How do you cover a protein surface that is oily in one spot and charged in the next? Hydrophobic side chains gain from being buried, but the charged and polar groups beside them pay to give up their water, and need partners in return. That was the problem posed by this site on the plasmid stabilization system protein ParE from Sphingobacteriaceae.

The target sequence was: MSLPILWTDEAKETFDNTLIQIEHKWGTSSAAKFVSQANRTLNTITLQPYLFKASYTSNVRQAFITKQTSMFYEVHSTYIAVLFFWDNRQEPIL

The starting binder, a nanobody, was: QVQLVESGGGLVQAGGSLRLSCAASGSKFPYPIQGWYRQAPGKQRELVAAIFRGRGPLYADSVKGRFTLSRDNAKNTVYLQMNSLKPEDTAVYYCNVLEEGTYWGQGTQVTVSS

Folding the sequences together gives this model.
């Protein structure tokens, strides 16, 4: 049984900003690949919500989209919340 | 839950045109991120074009200038106008709504003969 995915406003904003930054720095081909990989990761967590580990201090899980970008999410009883996208070159915030 | 209906594929000679349609229903988000992907035999599924909130469409480099993505918001339908088709455009084309956890239907076959 798959859970519906809901995006926070921060997730929408950080996804859009990440995409704009990737396209600007590395071109349209890299941006298209990022979108494809994000799509595959979302499909994966819909089918296997607990595949990626939660942190010690929260119910937040980190899914790696690319080496450079992660998607953070939570699994709730009736839905999966996509929280934000993060540049992995920065210090971890969890 | 989102349901997607893809149509418009077919057989066409190189240089020809096709128009694909994807009707989406049941989405909880107005103007979802919606796009077309394609998969040729032996290759990974790749993004062709997607429509985003707050910006114009994103196109793969291989289709820029030949393909045009548009949306009819009243019908919640996304169209892919494919012009100047080449044999390397031959693939199954799939529509997807990113935010809804990625349903993939049967797709629509596009075959471009030389």
């Amino acid at each position: 049984m798959s859970l519906p995915i809901l995006w926070t406003d921060e997730a929408k904003e950080t996804f859009d900003n990440t995409l704009i930054q990737i396209e600007h720095k590395w071109g349209t081909s890299s941006a298209a690949k990022f979108v494809s990989q994000a799509n595959r990761t979302l499909n994966t967590i819909t089918l296997q919500p607990y595949l990626f580990k939660a942190s010690y201090t929260s119910n937040v899980r980190q899914a790696f989209i690319t080496k450079q970008t992660s998607m953070f999410y939570e699994v709730h009883s009736t839905y999966i919340a996509v929280l934000f996208f993060w540049d992995n070159r920065q210090e971890p915030i969890l | 839950q989102v349901q997607l209906v893809e149509s418009g594929g077919g057989l066409v000679q190189a240089g020809g045109s096709l128009r694909l349609s994807c009707a989406a229903s049941g989405s909880k988000f107005p103007y979802p991120i919606q796009g077309w992907y394609r998969q040729a035999p032996g290759k990974q599924r790749e993004l062709v074009a997607a429509i985003f909130r707050g910006r114009g469409p994103l196109y793969a480099d291989s289709v820029k200038g030949r393909f045009t993505l548009s949306r009819d918001n009243a019908k919640n339908t996304v169209y892919l106008q494919m012009n100047s088709l080449k044999p390397e455009d031959t693939a199954v084309y799939y529509c997807n709504v990113l935010e809804e956890g990625t349903y993939w239907g049967q797709g629509t076959q596009v075959t471009v003969s030389s």

Numbering runs sequentially along each chain, with no antibody scheme applied. Every structure and every effect on binding here came from a prediction model, and none was measured.

The target offered a strand carrying L6 and W7, then helices mixing hydrophobic F15, L19, I20 and V35 with charged K12, E13, D16 and E23 and polar N39. The nanobody met them with all three CDR loops and part of its framework.

After the first swap, T102N in CDR3, the binder was predicted to bind about as before. Threonine had only grazed target L42 and N43, whereas the asparagine amide hydrogen-bonded to target N39 and N43. But binder L98 and E99 gave up contacts nearby, which may have cancelled the benefit. The starting design stayed.

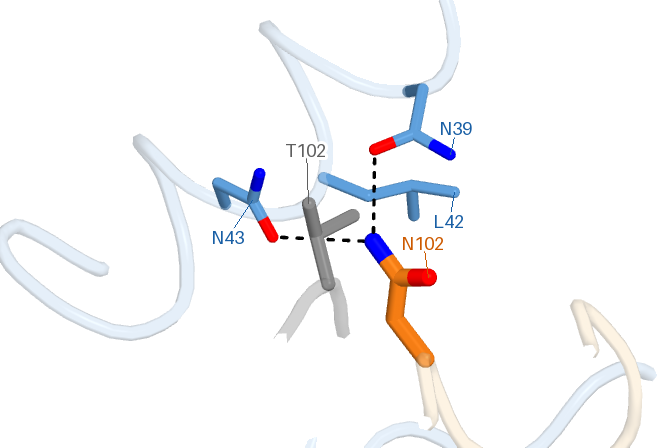
T102N near target N39, L42 and N43, with the old side chain gray, the new one orange and target residues blue. Throughout, dashed lines are the polar contacts of just the one model drawn; a bond that most other predictions lack is treated as absent in the text.

The P32L substitution in CDR1 was neutral with respect to predicted affinity. Proline had made no steady contact, and leucine reached target W7 and F15. Aromatic rings are natural company for leucine, yet the added contact brought no clear reward, and the swap was set aside.

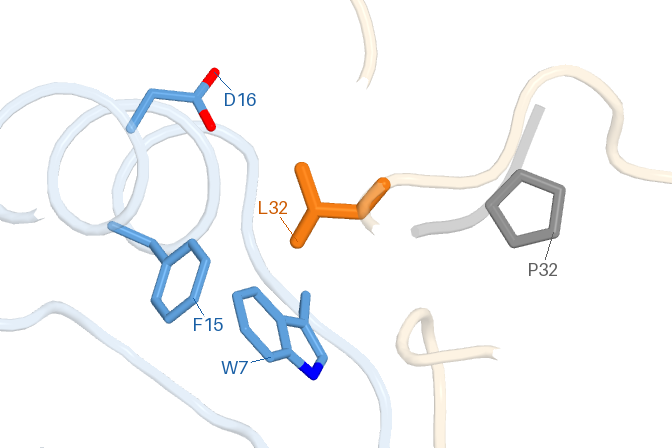
P32L beside target W7, F15 and D16.

R53S in CDR2, together with T102L, was a large predicted loss for binding. Binder R53 had lain at the fringe of target K12 and D16, and T102 at the fringe of L42 and N43. The variant could not be placed on the target with confidence, so there were no new contacts to read, and neither swap could be singled out.

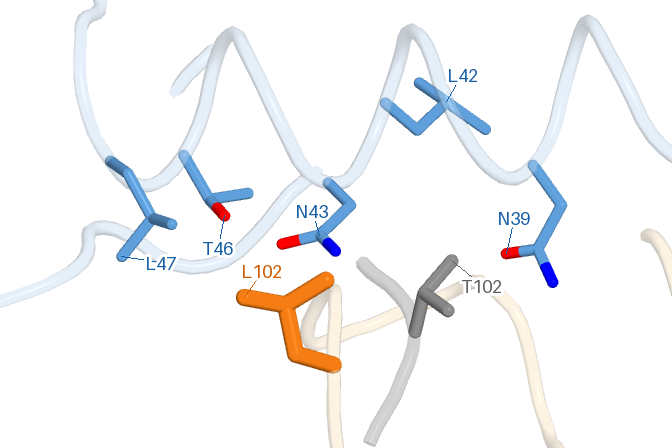
T102L with target N39, L42, N43, T46 and L47.

It seemed that R55G and L58I, both in CDR2, were favorable to predicted binding. Glycine surrendered the arginine's salt bridge to target E23. Isoleucine kept the leucine's contacts with target T28 and A31 and added E23, while binder F52 reached target I20 and the backbone of binder G54 hydrogen-bonded to target D16. Perhaps a more flexible loop settled closer to the helix. The pair shared the credit, and this became the best design so far.

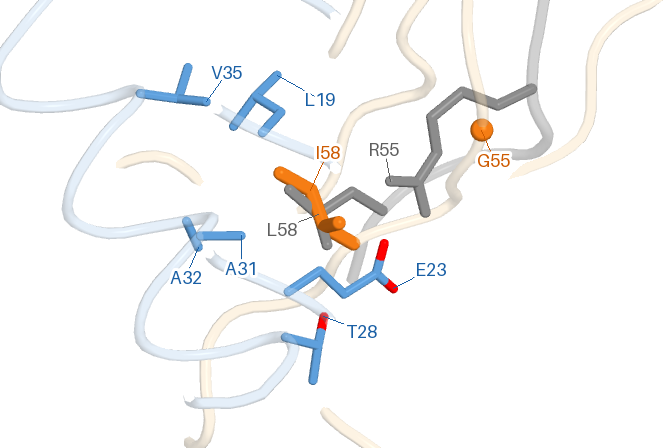
L58I and R55G among target L19, E23, T28, A31, A32 and V35.

When P32L was made on this new background, the binder was expected to bind better. Proline by now touched target W7, K12 and F15, and so did leucine. The difference appeared in CDR3, where binder E100 gained a backbone-to-backbone hydrogen bond with target W7, although binder L98 lost contacts. Leucine may have helped the neighboring loop meet the strand. This time it was kept.

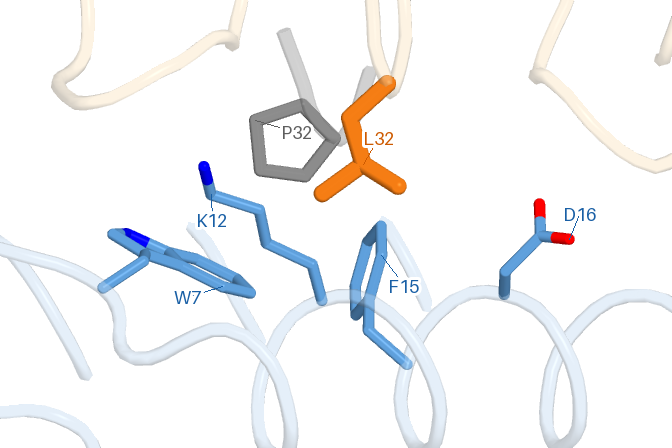
P32L with target W7, K12, F15 and D16.

Here was the call for G54K in CDR2: predicted binding was down. In place of glycine's backbone bond to target D16, lysine formed a salt bridge with target E13 and lay along D16 and I20. That looks like good chemistry, but binder L32 left target F15 and framework L47 lost its backbone bond to target S36. In this setting the new bridge apparently did not cover those costs.

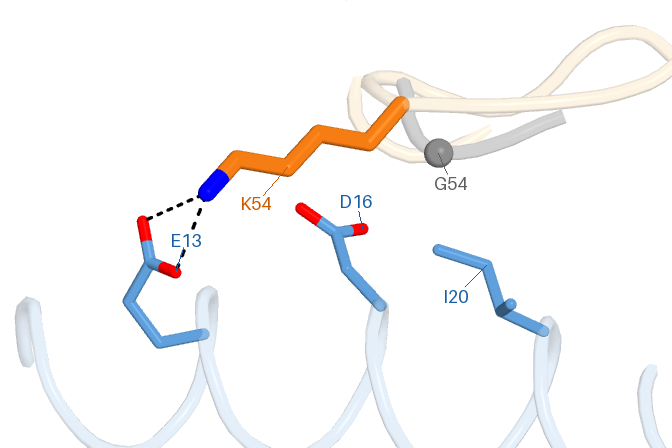
G54K with target E13, D16 and I20.

After G54T and, in CDR3, E100V, the binder was predicted to bind much more loosely. Threonine rested against target D16 without glycine's hydrogen bond, and valine lost the glutamate's backbone link to target W7. Two backbone anchors had gone together, so the damage could not be apportioned.

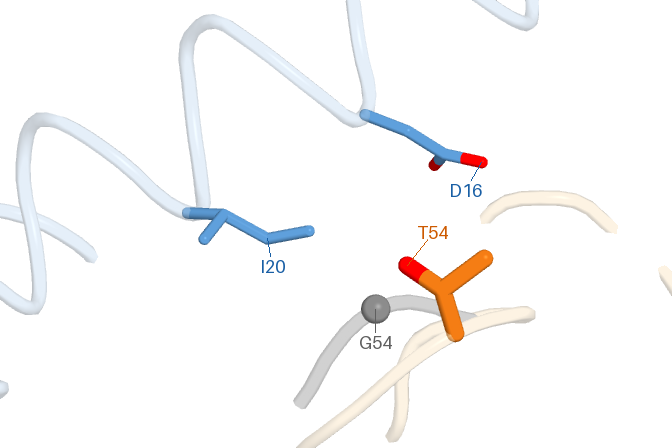
G54T with target D16 and I20.

The G56R substitution in CDR2 sharply reduced predicted affinity. Glycine had scarcely met target E23, and arginine formed a salt bridge with it. However, binder F52 lost E23, framework contacts with target S36 and R40 disappeared, and binder R53 came close to the like charge of target K12. The bulky residue may have disturbed how the whole loop sat.

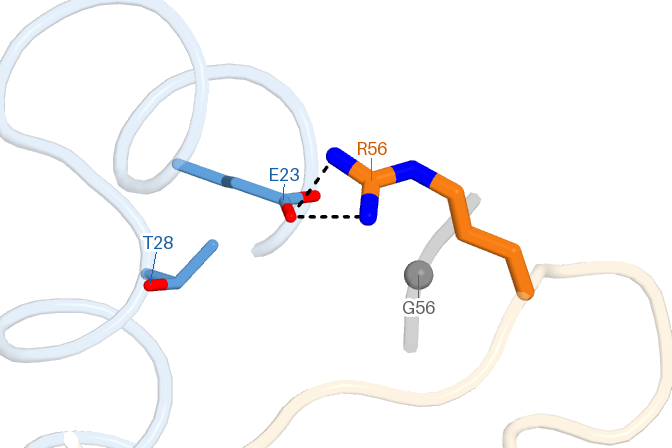
G56R with target E23 and T28.

P30N in CDR1 was a predicted gain for binding. Neither residue made steady contact with the target, but binder E99 acquired a salt bridge to target K12. Removing proline's ring may have relaxed the loop and let its neighbors adjust, though the contacts did not establish that. This became the best design so far.

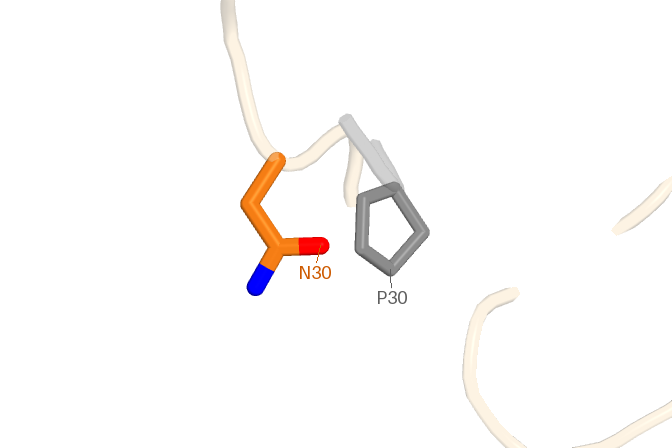
P30N, with no target residue close enough to be drawn.

It seemed that E100A, placed in that design, was strongly unfavorable to predicted binding. The backbone bond to target W7 vanished, and alanine found no steady contact. Now, alanine has the same backbone groups as glutamate, so the side chain presumably helped hold this stretch of CDR3 against the strand.

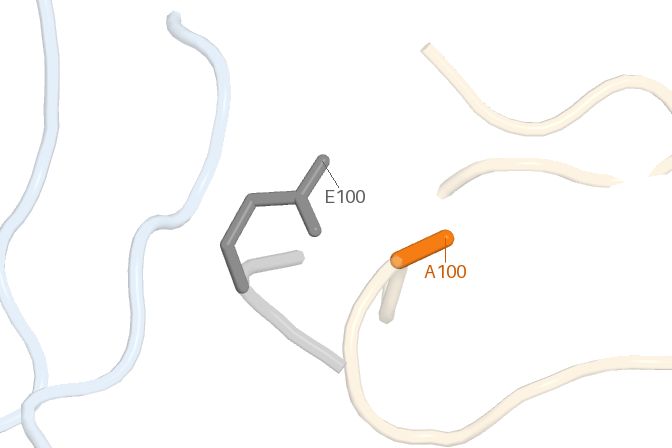
E100A, with the old binder laid onto the new pose and no target residue close enough to be drawn.

With Y59F in CDR2, the binder was expected to bind about equally well. Both residues hydrogen-bonded to target T28 through their backbone, which would explain why the hydroxyl was dispensable. The bridge from binder E99 to target K12 also went, without evident cost. Tyrosine stayed.

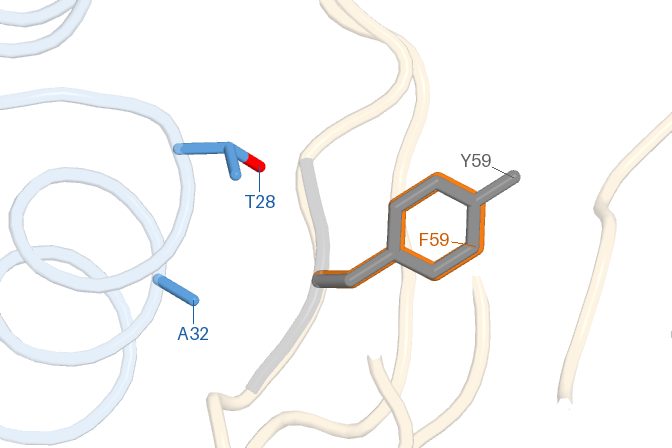
Y59F with target T28 and A32.

The call for G56R, now alongside N30, was that predicted binding was far down. This arginine, like the glycine, only brushed target E23. Binder F52 lost target I20 and E23, and binder G54 lost its bond to target D16. Arginine had therefore fared badly with or without a salt bridge, suggesting that the loop needed glycine's small size or flexibility here.

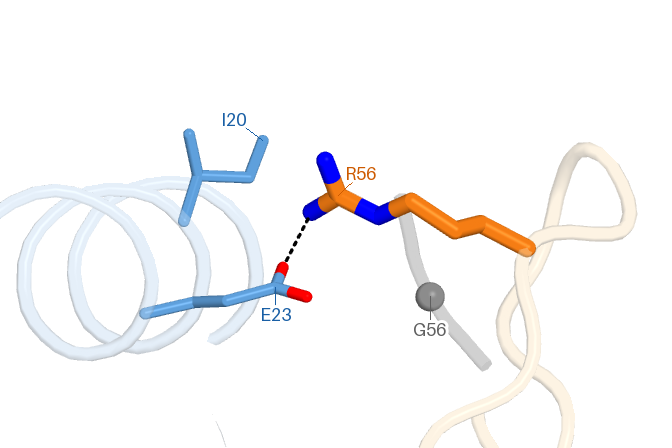
G56R with target I20 and E23.

After G54K and E100A together, the modelled binding was much looser. Lysine again traded glycine's backbone bond for a bridge to target E13, and binder R53 bridged to target E13 and D16. But alanine again lost target W7. Since E100A alone had cost a great deal, it probably accounted for much of this result, whatever the extra charge pairs offered.

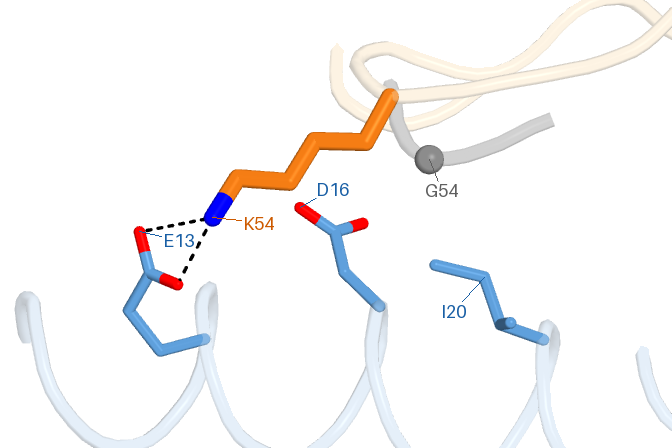
G54K with target E13, D16 and I20.

The paired substitutions I33L in CDR1 and F52T in CDR2 greatly reduced predicted affinity. Leucine preserved isoleucine's contacts with target F15 and V35. Phenylalanine had spanned target L19, I20 and E23, whereas little threonine reached only L19. Losing the ring's hydrophobic cover was the likelier cause, although neither swap was tested alone.

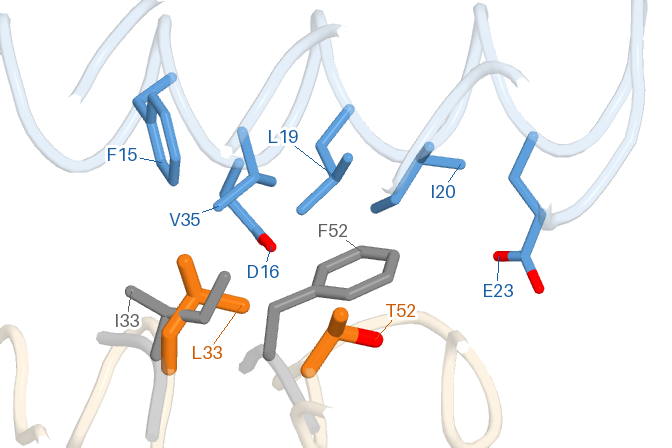
I33L and F52T among target F15, D16, L19, I20, E23 and V35.

L32F in CDR1 with E99V in CDR3 was a heavy loss for computed binding. Leucine had nestled against target W7, K12 and F15, and phenylalanine held none of them. Valine could not replace the glutamate's bridge to target K12. That bridge had vanished harmlessly before, so a poorly fitting ring was a reasonable suspect, but an unconfirmed one.

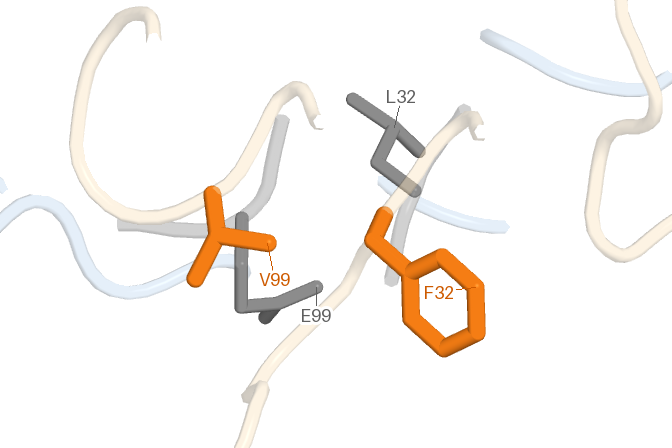
L32F and E99V, with the old binder laid onto the new pose and no target residue close enough to be drawn.

It seemed that G54K and T102N, placed together in the best design so far, were favorable to predicted binding. Lysine exchanged glycine's backbone bond for the bridge to target E13 and contact with D16 and I20. Asparagine hydrogen-bonded to target N39, where threonine had held nothing steadily, and framework Y37 bonded to N39 too. Remember that on earlier backgrounds G54K alone had hurt and T102N alone had done little. The gain may have needed their combination, the presence of N30, or both. Both swaps were kept.

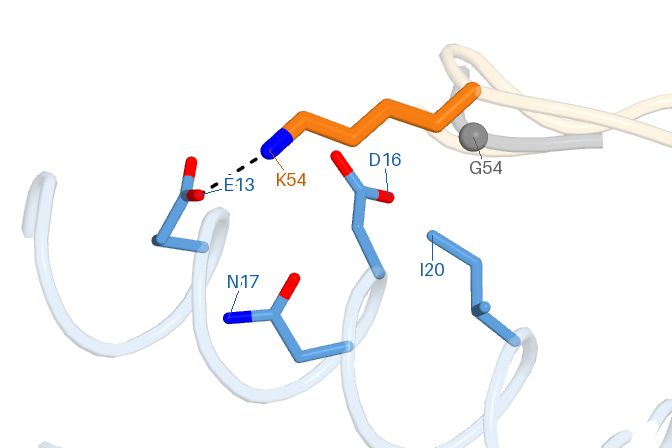
G54K with target E13, D16, N17 and I20.

When E100A was made in this design, the binder was expected to bind far worse. Here the glutamate lay against target L6, W7 and K12, hydrogen-bonded to the W7 backbone and formed a salt bridge with K12. Alanine kept none of this, and binder Y37 also lost target S36 and N39. The glutamate stayed.

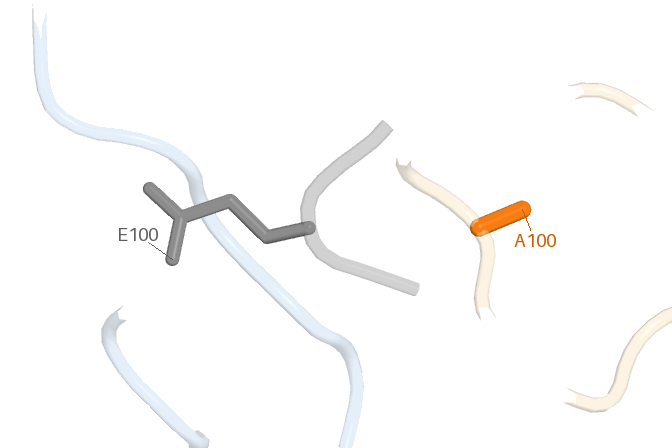
E100A, shown with the old binder laid onto the new pose, where no target residue is near enough to draw.

The best design overall thus carried P30N, P32L, G54K, R55G, L58I and T102N. It was predicted to bind far better than the start, with a confidently modelled interface.

Its sequence was: QVQLVESGGGLVQAGGSLRLSCAASGSKFNYLIQGWYRQAPGKQRELVAAIFRKGGPIYADSVKGRFTLSRDNAKNTVYLQMNSLKPEDTAVYYCNVLEEGNYWGQGTQVTVSS

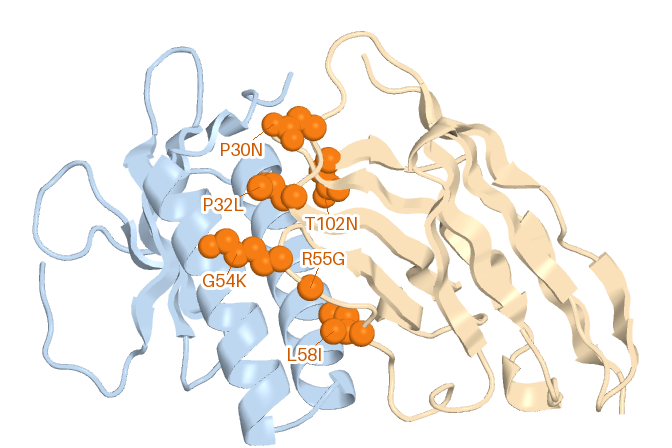
The whole final complex, with the target pale blue, the binder pale orange and side chains that differ from the start as orange spheres.

So what does this target want? Most clearly, the predictions favor glutamate at binder position 100, against the target's W7 strand and K12. They favor aliphatic side chains at binder 32, 33 and 98 over target W7, F15, V35 and L42, an aromatic ring at 52 over L19 and I20, and isoleucine at 58, which arrived with glycine at 55. Target N39 is met by hydrogen-bonding partners, binder Y37, N96 and N102. Its acidic E13 and D16 suit binder K54 and R53, though the lysine was favored only in company with N102. Away from direct contact, asparagine is preferred to proline at binder 30.

The predictions argue against alanine at binder 100 and arginine at 56 and, less certainly, against valine at 100, a smaller residue at 52 or a bulkier one at 32. Above all, they favor a new salt bridge only when the rest of the interface stays well seated.